Student: The target is a UBC core domain-containing protein from Pentapetalae, possibly just one domain of it.

Target sequence: MDDGDDIYMRSWTGTIIGPHNSVHEGRIYQLKLFCDKDYPEKPPTVRFHSRVNMTCVNHETGVVEPKKFGILANWQREYTMEDILTQLKKEMAAPHNRKLVQPPEGTYF

Starting minibinder: QDNWIFLKREDYPNREIHIKIFVDDKSEDAEEKILSLIYLVLPLEDIDDVDIKFEFIDTPDRKYYDVIIKLR

Predicted complex (target, then binder):
Amino acid sequence: MDDGDDIYMRSWTGTIIGPHNSVHEGRIYQLKLFCDKDYPEKPPTVRFHSRVNMTCVNHETGVVEPKKFGILANWQREYTMEDILTQLKKEMAAPHNRKLVQPPEGTYF
Amino acid sequence: QDNWIFLKREDYPNREIHIKIFVDDKSEDAEEKILSLIYLVLPLEDIDDVDIKFEFIDTPDRKYYDVIIKLR
Repeated sequence: MDDGDDIYMRSWTGTIIGPHNSVHEGRIYQLKLFCDKDYPEKPPTVRFHSRVNMTCVNHETGVVEPKKFGILANWQREYTMEDILTQLKKEMAAPHNRKLVQPPEGTYF
Repeated sequence: QDNWIFLKREDYPNREIHIKIFVDDKSEDAEEKILSLIYLVLPLEDIDDVDIKFEFIDTPDRKYYDVIIKLR
């Protein structure tokens, strides 16, 4: 169960800025995070709205696939949505993502 | 380049938008930069009166600006 400052959160928009030393650099990425009744025991559903090419992101839907993204695959109830966004930003700069050809900026799933 | 992450709640009542912007540390020009990013991300240019308040929150675990935007 969340603490008092997040008691009504069901749907959130996250924004991250593409990290330095990657093809994502400077681009603004918007994501949807949805917390159902099982949050925080279960992770939120995470979906990119801004188009992105990353190994953990489904190219048709923008969904961050839990089995391909460690924090969601090994979720613990004390993790937060900001932890998820932080790890996604780090994942963009990982060797397997940092040079991937990206969709045009300003396009959406 | 700043290492900022925005979290915005979608269903806030009373014509308010609440954003948490996570940062590594407080900076002197943070409010100006955050304001610029807010106008890039949110469609606020067409709204006559927008009131924006910033509060810096410093806890042992994390540091962030709590931003409240009131639409009139």

Tutor: Every structure and every effect on binding discussed here is computed, not measured.

Student: The first step combines K8->R and L37->D. On the binder's first strand, K8 shares a backbone hydrogen bond with target T13 and rests against it, while L37, in the first helix, touches target I17. What happens?

Tutor: The pair is predicted to weaken binding, so the starting design remains the reference, our best so far. The variant has no reliable binding pose. Putting a charge beside hydrophobic I17 may be costly, but the two mutations can't be judged separately.

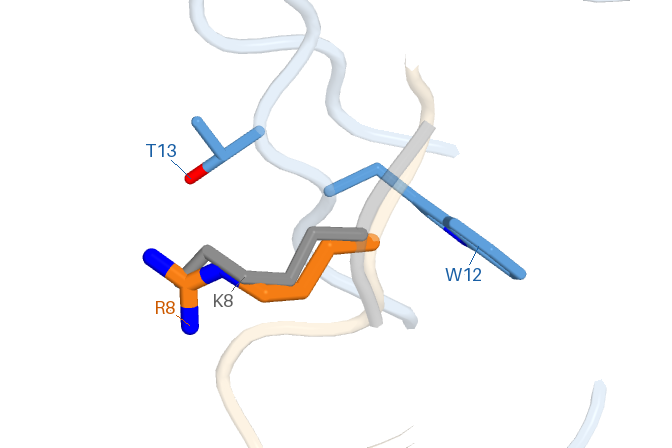
K8->R near target W12 and T13, with the old side chain gray, the new one orange and target residues blue. Throughout, dashed lines are the polar contacts of just the one model drawn; the discussion ignores those that don't recur across predictions.

Student: What about L7->H with R62->H? Binder L7, on the first strand, contacts target W12, M81 and E82. R62, on the fourth, hydrogen-bonds to target T80 and forms a salt bridge with E82.

Tutor: The calculation disfavors them, and the binder's placement becomes uncertain. Histidine is more polar than leucine, and shorter and less often charged than arginine, so either site could suffer.

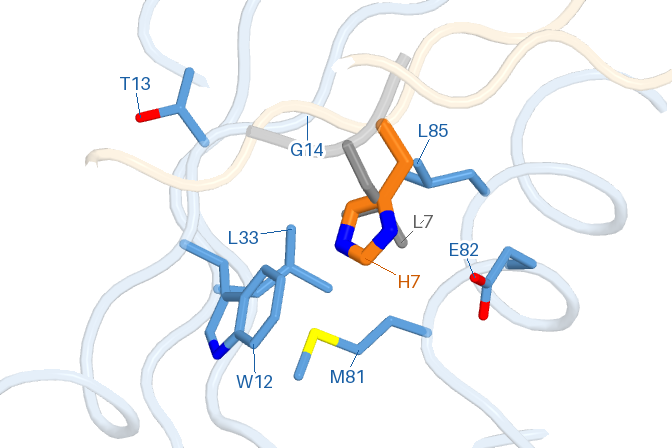
L7->H among target W12, M81, E82 and L85.

Student: Binder E10 lies in a loop, with no lasting target contact. How does E10->F fare?

Tutor: Predicted binding is about the same, and the reference stands. The phenylalanine only grazes target Y8, which binder Y12 now also touches. These contacts seem too peripheral to matter.

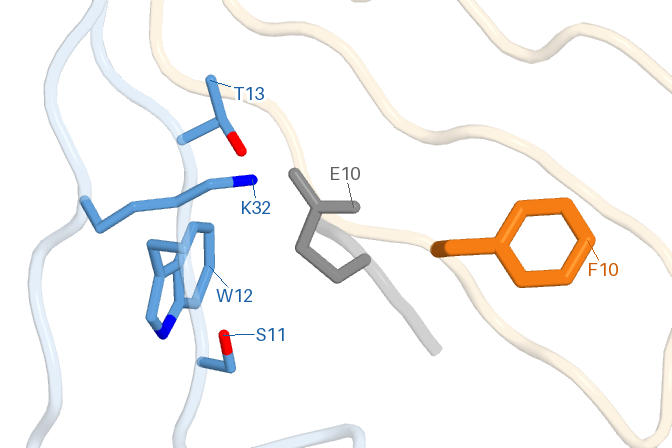
E10->F near target S11, W12, T13 and K32.

Student: Next are I5->V and F22->M. I5, on the binder's first strand, sits against target I16, L85 and T86; F22, on the second, lies against target E82.

Tutor: The prediction hardly moves, so neither is kept. V5 retains I16 and L85 and trades T86 for target K89, while M22 still meets E82. Binder W4 gains a backbone hydrogen bond to K89, and binder K20 a salt bridge with E82. Both replacements remain hydrophobic, which probably explains the tolerance.

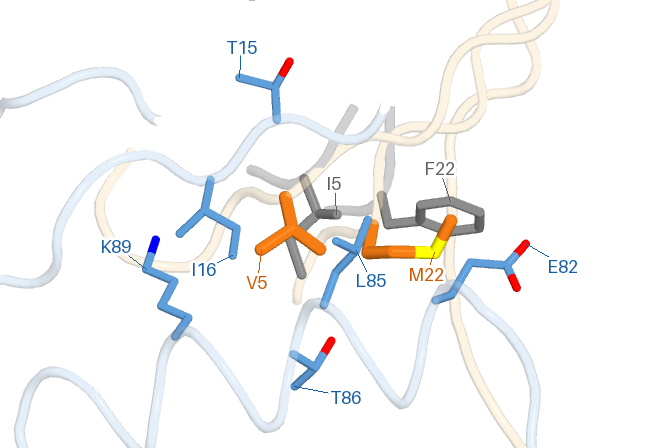
I5->V and F22->M with target I16, E82, L85, T86 and K89.

Student: And L7->K alone, replacing the leucine that touches target W12, M81 and E82?

Tutor: It comes out behind in the prediction, with no dependable pose, and is dropped. Here the effect belongs to position 7. Lysine might seem a partner for E82, but the site probably needs a nonpolar group against the tryptophan and methionine.

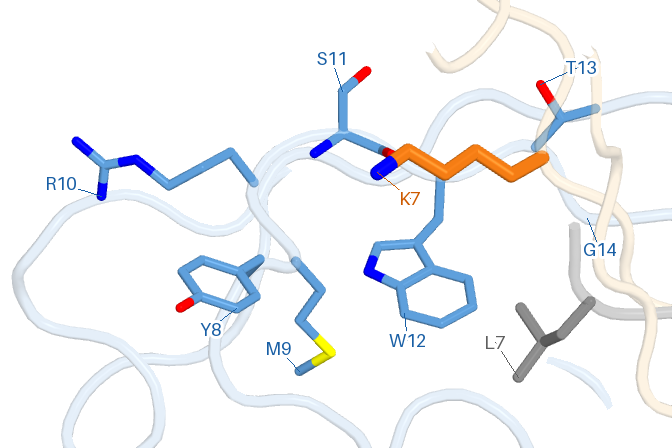
L7->K, laid onto the earlier design's pose, near target S11, W12, T13 and G14.

Student: Suppose the binder takes I5->H and R9->M. I5 contacts target I16, L85 and T86, and R9, further along the same strand, leans on target W12.

Tutor: Predicted binding is weaker, and the reference is unchanged. No convincing complex emerges. A polar ring may fit poorly between I16 and L85, though R9->M could contribute too.

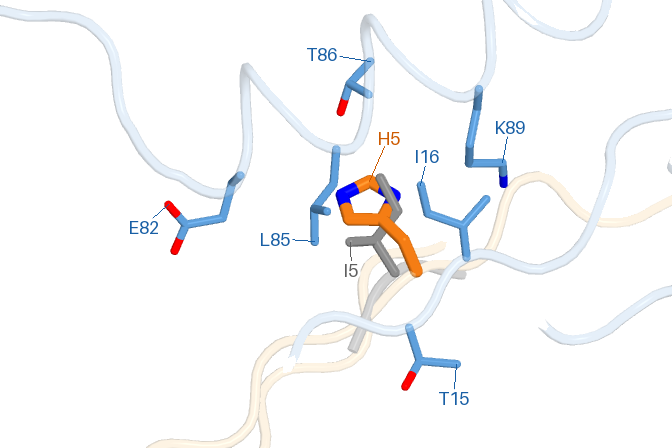
I5->H beside target I16, L85 and T86.

Student: What of L7->N with K8->L? These are the binder residues facing target W12 and M81, and pairing with target T13, respectively.

Tutor: This step is disfavored by the calculation and again leaves the pose unresolved. Asparagine is another polar replacement for L7, consistent with the lysine result, but the effect of K8->L itself is unknown.

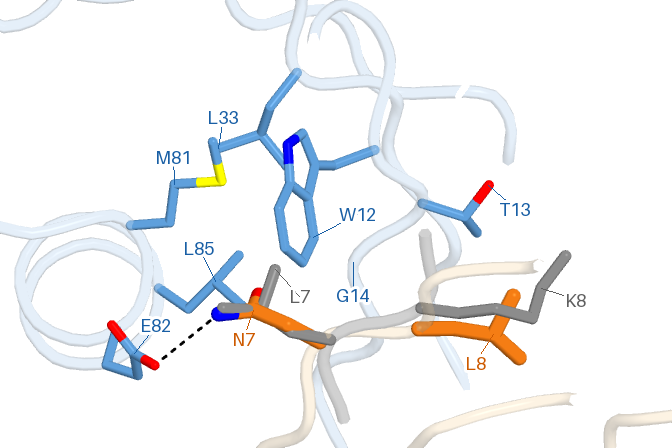
L7->N and K8->L with target W12, T13, M81 and L85.

Student: Now F6->M and R9->P, both on the binder's first strand. F6 touches target T15 and hydrogen-bonds to it backbone to backbone; R9 contacts target W12.

Tutor: Together they are predicted to strengthen binding, and this becomes the reference. M6 keeps both interactions with T15, and P9 rests on W12. Binder N3 gains a backbone hydrogen bond to target K89, while L37 loses target I17. Proline often disrupts strands, but here it may stiffen the strand's end and offer its ring to the tryptophan. Neither mutation can take the credit alone.

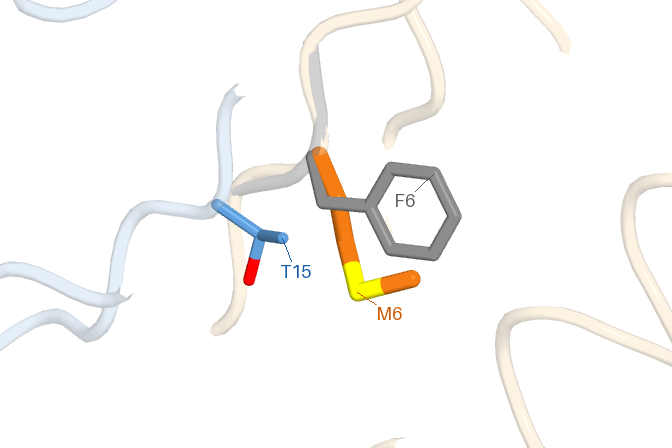
F6->M beside target T15.

Student: In this new reference, binder K8 has only its backbone hydrogen bond with target T13. What does K8->F do?

Tutor: It comes out ahead in the prediction and is carried forward. F8 preserves that bond and adds packing against T13, although M6 loses its packing on target T15. The ring probably covers the threonine's methyl group better than a flexible, charged lysine does.

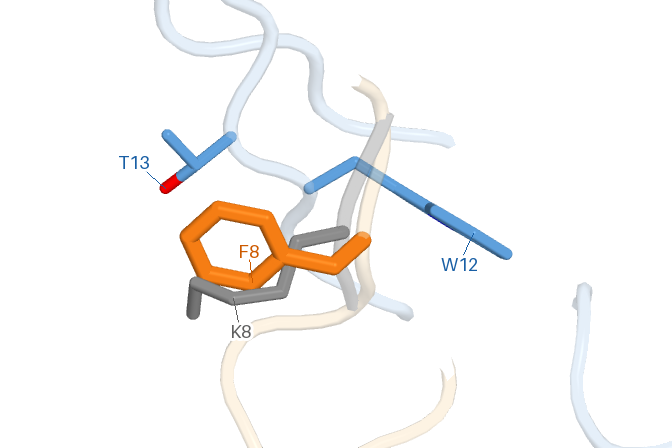
K8->F near target W12 and T13.

Student: Then I5->V with E10->D? Binder I5 still touches target I16, L85 and T86. E10 is now engaged: it pairs with the backbone of target S11, contacts S11 and W12, hydrogen-bonds to T13 and forms a salt bridge with K32.

Tutor: The calculation shows no real difference, so the reference holds. V5 gives up T86. D10 keeps the glutamate's partners and adds hydrogen bonds to S11 and the T13 backbone, and binder D2 bonds to target K89 through a backbone group. Either acid appears able to serve here, and extra hydrogen bonds need not bring a predicted gain.

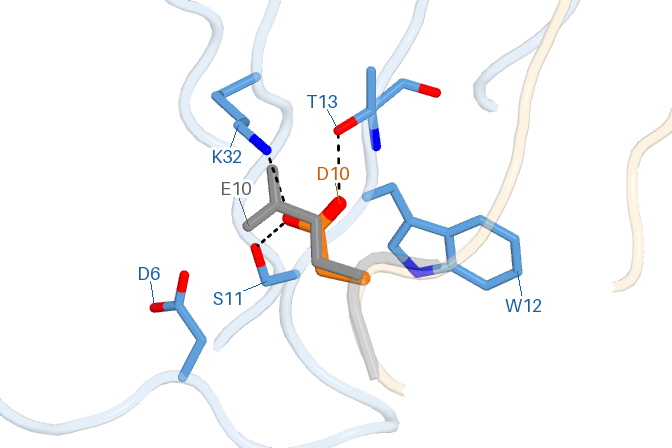
E10->D near target S11, W12, T13 and K32.

Student: Binder K20, on the second strand, has no persistent contact with the target. How about K20->Y?

Tutor: Predicted binding is essentially unchanged, and the mutation isn't adopted. Y20 reaches target W12, M6 regains target T15, and L7 touches target E82 and L85. Those added contacts apparently aren't enough.

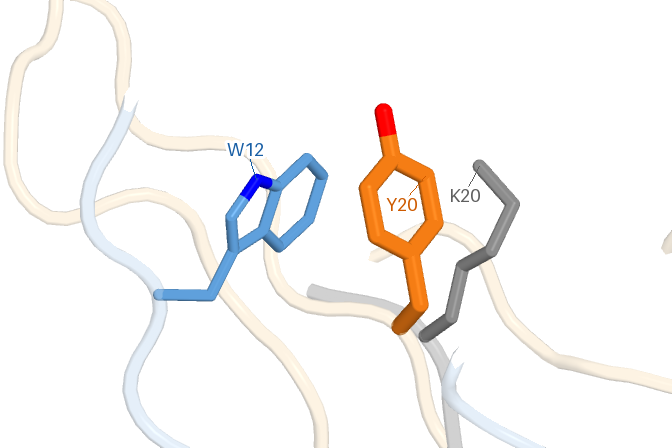
K20->Y beside target W12.

Student: What if K20->Y comes with W4->M? W4, in the loop before the binder's first strand, only brushes target T15, I16, I17 and K89.

Tutor: This combination is favored by the calculation, and both mutations enter the reference. M4 lightly touches T15, I17 and K89, Y20 lies against target W12, and M6 again packs on T15. Since K20->Y alone made no difference, the gain likely comes from W4->M or from the two acting together. The contacts don't show why.

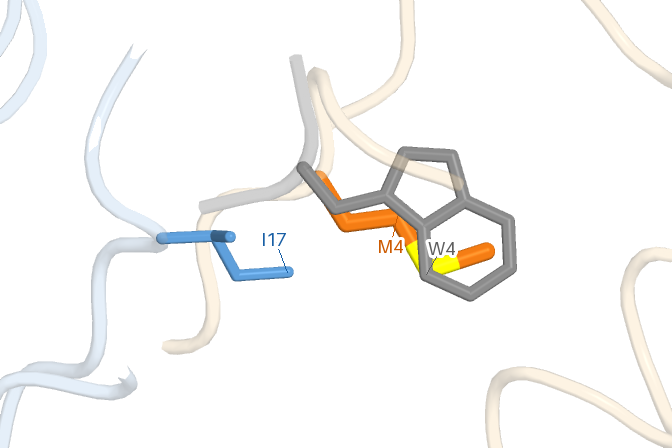
W4->M near target I17.

Student: Consider D2->Q and P9->Q. Binder D2, in the opening loop, has a backbone hydrogen bond to target K89, and P9 sits against target R10 and W12.

Tutor: They are predicted to weaken binding and are set aside. Q2 merely skims K89, and Q9 keeps W12 but loses R10. Binder E10 loses its backbone pairing with target S11 and its packing on S11 and W12. New contacts, from L7 to target L85 and V41 to target Q30, don't compensate. Proline may hold the neighboring loop in place, though D2->Q could share the blame.

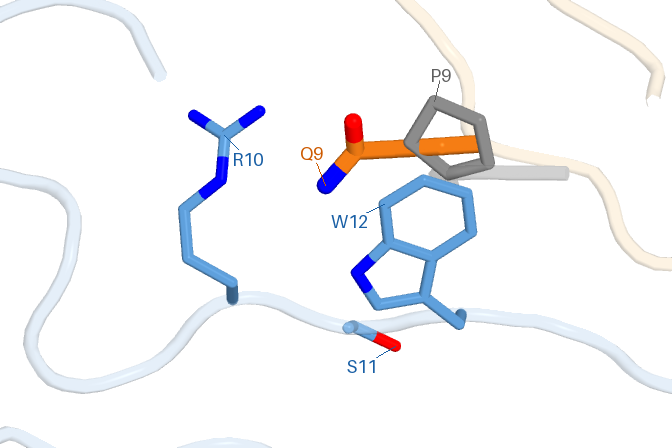
P9->Q near target R10, S11 and W12.

Student: And M6->H, where the binder's methionine touches target T15 and pairs with its backbone?

Tutor: Predicted binding is much weaker, with no trustworthy pose, so M6 stays. Histidine could in principle make the same backbone bond, which points to the side chain. Both phenylalanine and methionine are accommodated here, so polarity seems a likelier problem than ring shape.

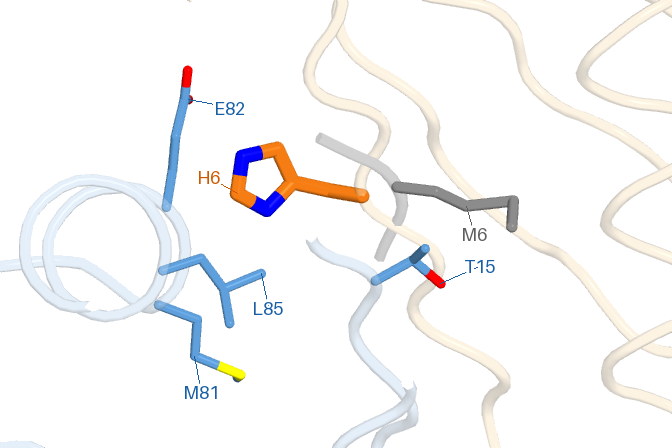
M6->H with target T15, M81, E82 and L85.

Student: Binder D49 is in a loop and makes no steady target contact. Does D49->E matter?

Tutor: It comes out level in the prediction and isn't retained. E49 doesn't engage the target either, as one might expect for a conservative swap away from the interface. Binder R62 picks up a salt bridge with target D83, without evident benefit.

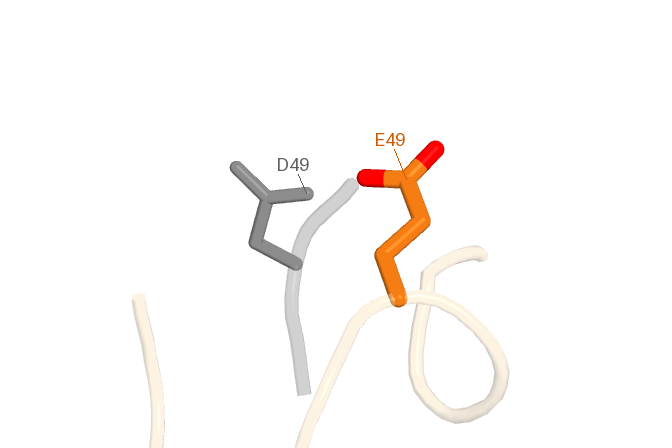
D49->E, with no target residue close enough to be drawn.

Student: What about L7->A with R62->N? Binder L7 contacts target W12 and M81. R62 hydrogen-bonds to target T80, and both packs against E82 and forms a salt bridge with it.

Tutor: The pair falls far behind in the prediction and is rejected. A7 keeps W12 but no longer reaches M81. N62 still touches E82 and hydrogen-bonds to it, but the salt bridge and the T80 bond are gone. Lost hydrophobic bulk and lost charge are both plausible causes.

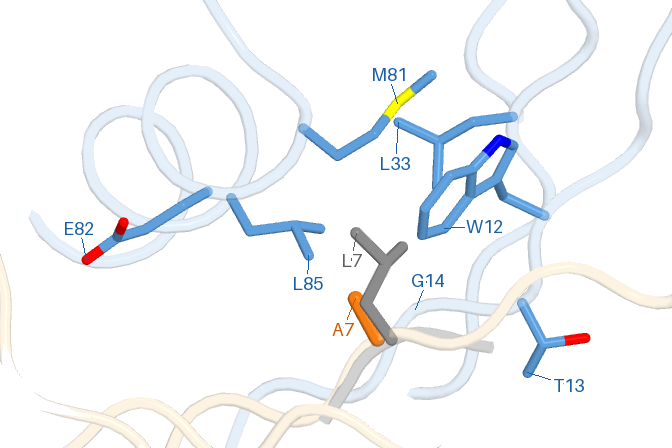
L7->A among target W12, M81, E82 and L85.

Student: Which design is best overall?

Tutor: The one carrying W4->M, F6->M, K8->F, R9->P and K20->Y. Its predicted binding is much stronger than the starting design's, and its interface is modelled with confidence.

Its sequence: QDNMIMLFPEDYPNREIHIYIFVDDKSEDAEEKILSLIYLVLPLEDIDDVDIKFEFIDTPDRKYYDVIIKLR

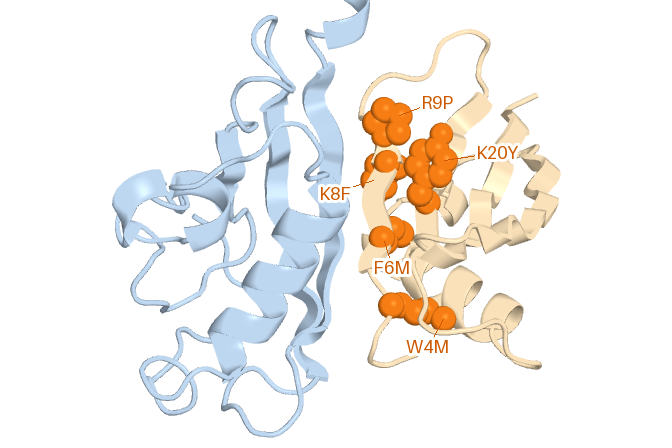
The whole final complex, with the target pale blue, the binder pale orange and side chains that differ from the start as orange spheres.

Student: So what does this target want from a binder?

Tutor: The predictions favor a largely hydrophobic strand paired with the target's own, with backbone bonds from binder positions 6, 8 and 10 to target T15, T13 and S11. Position 5 takes isoleucine or valine against target I16 and L85. Leucine suits position 7, against target W12 and M81, and phenylalanine at 8 is preferred to lysine over T13. Methionine at 6 and proline at 9 are favored as a pair, as are methionine at 4 and tyrosine at 20.

Around that core, the best modelled design places an acid at 10 by target K32, D11 by target R10, and R62 by target T80 and E82. Binder F22, L37 and V41 add packing on target E82, I28 and Q30, respectively.

Above all, the predictions argue against polar or charged side chains at binder positions 6 and 7. Histidine at 5, aspartate at 37, and replacing P9 or R62 also look risky, though that evidence comes only from paired mutations.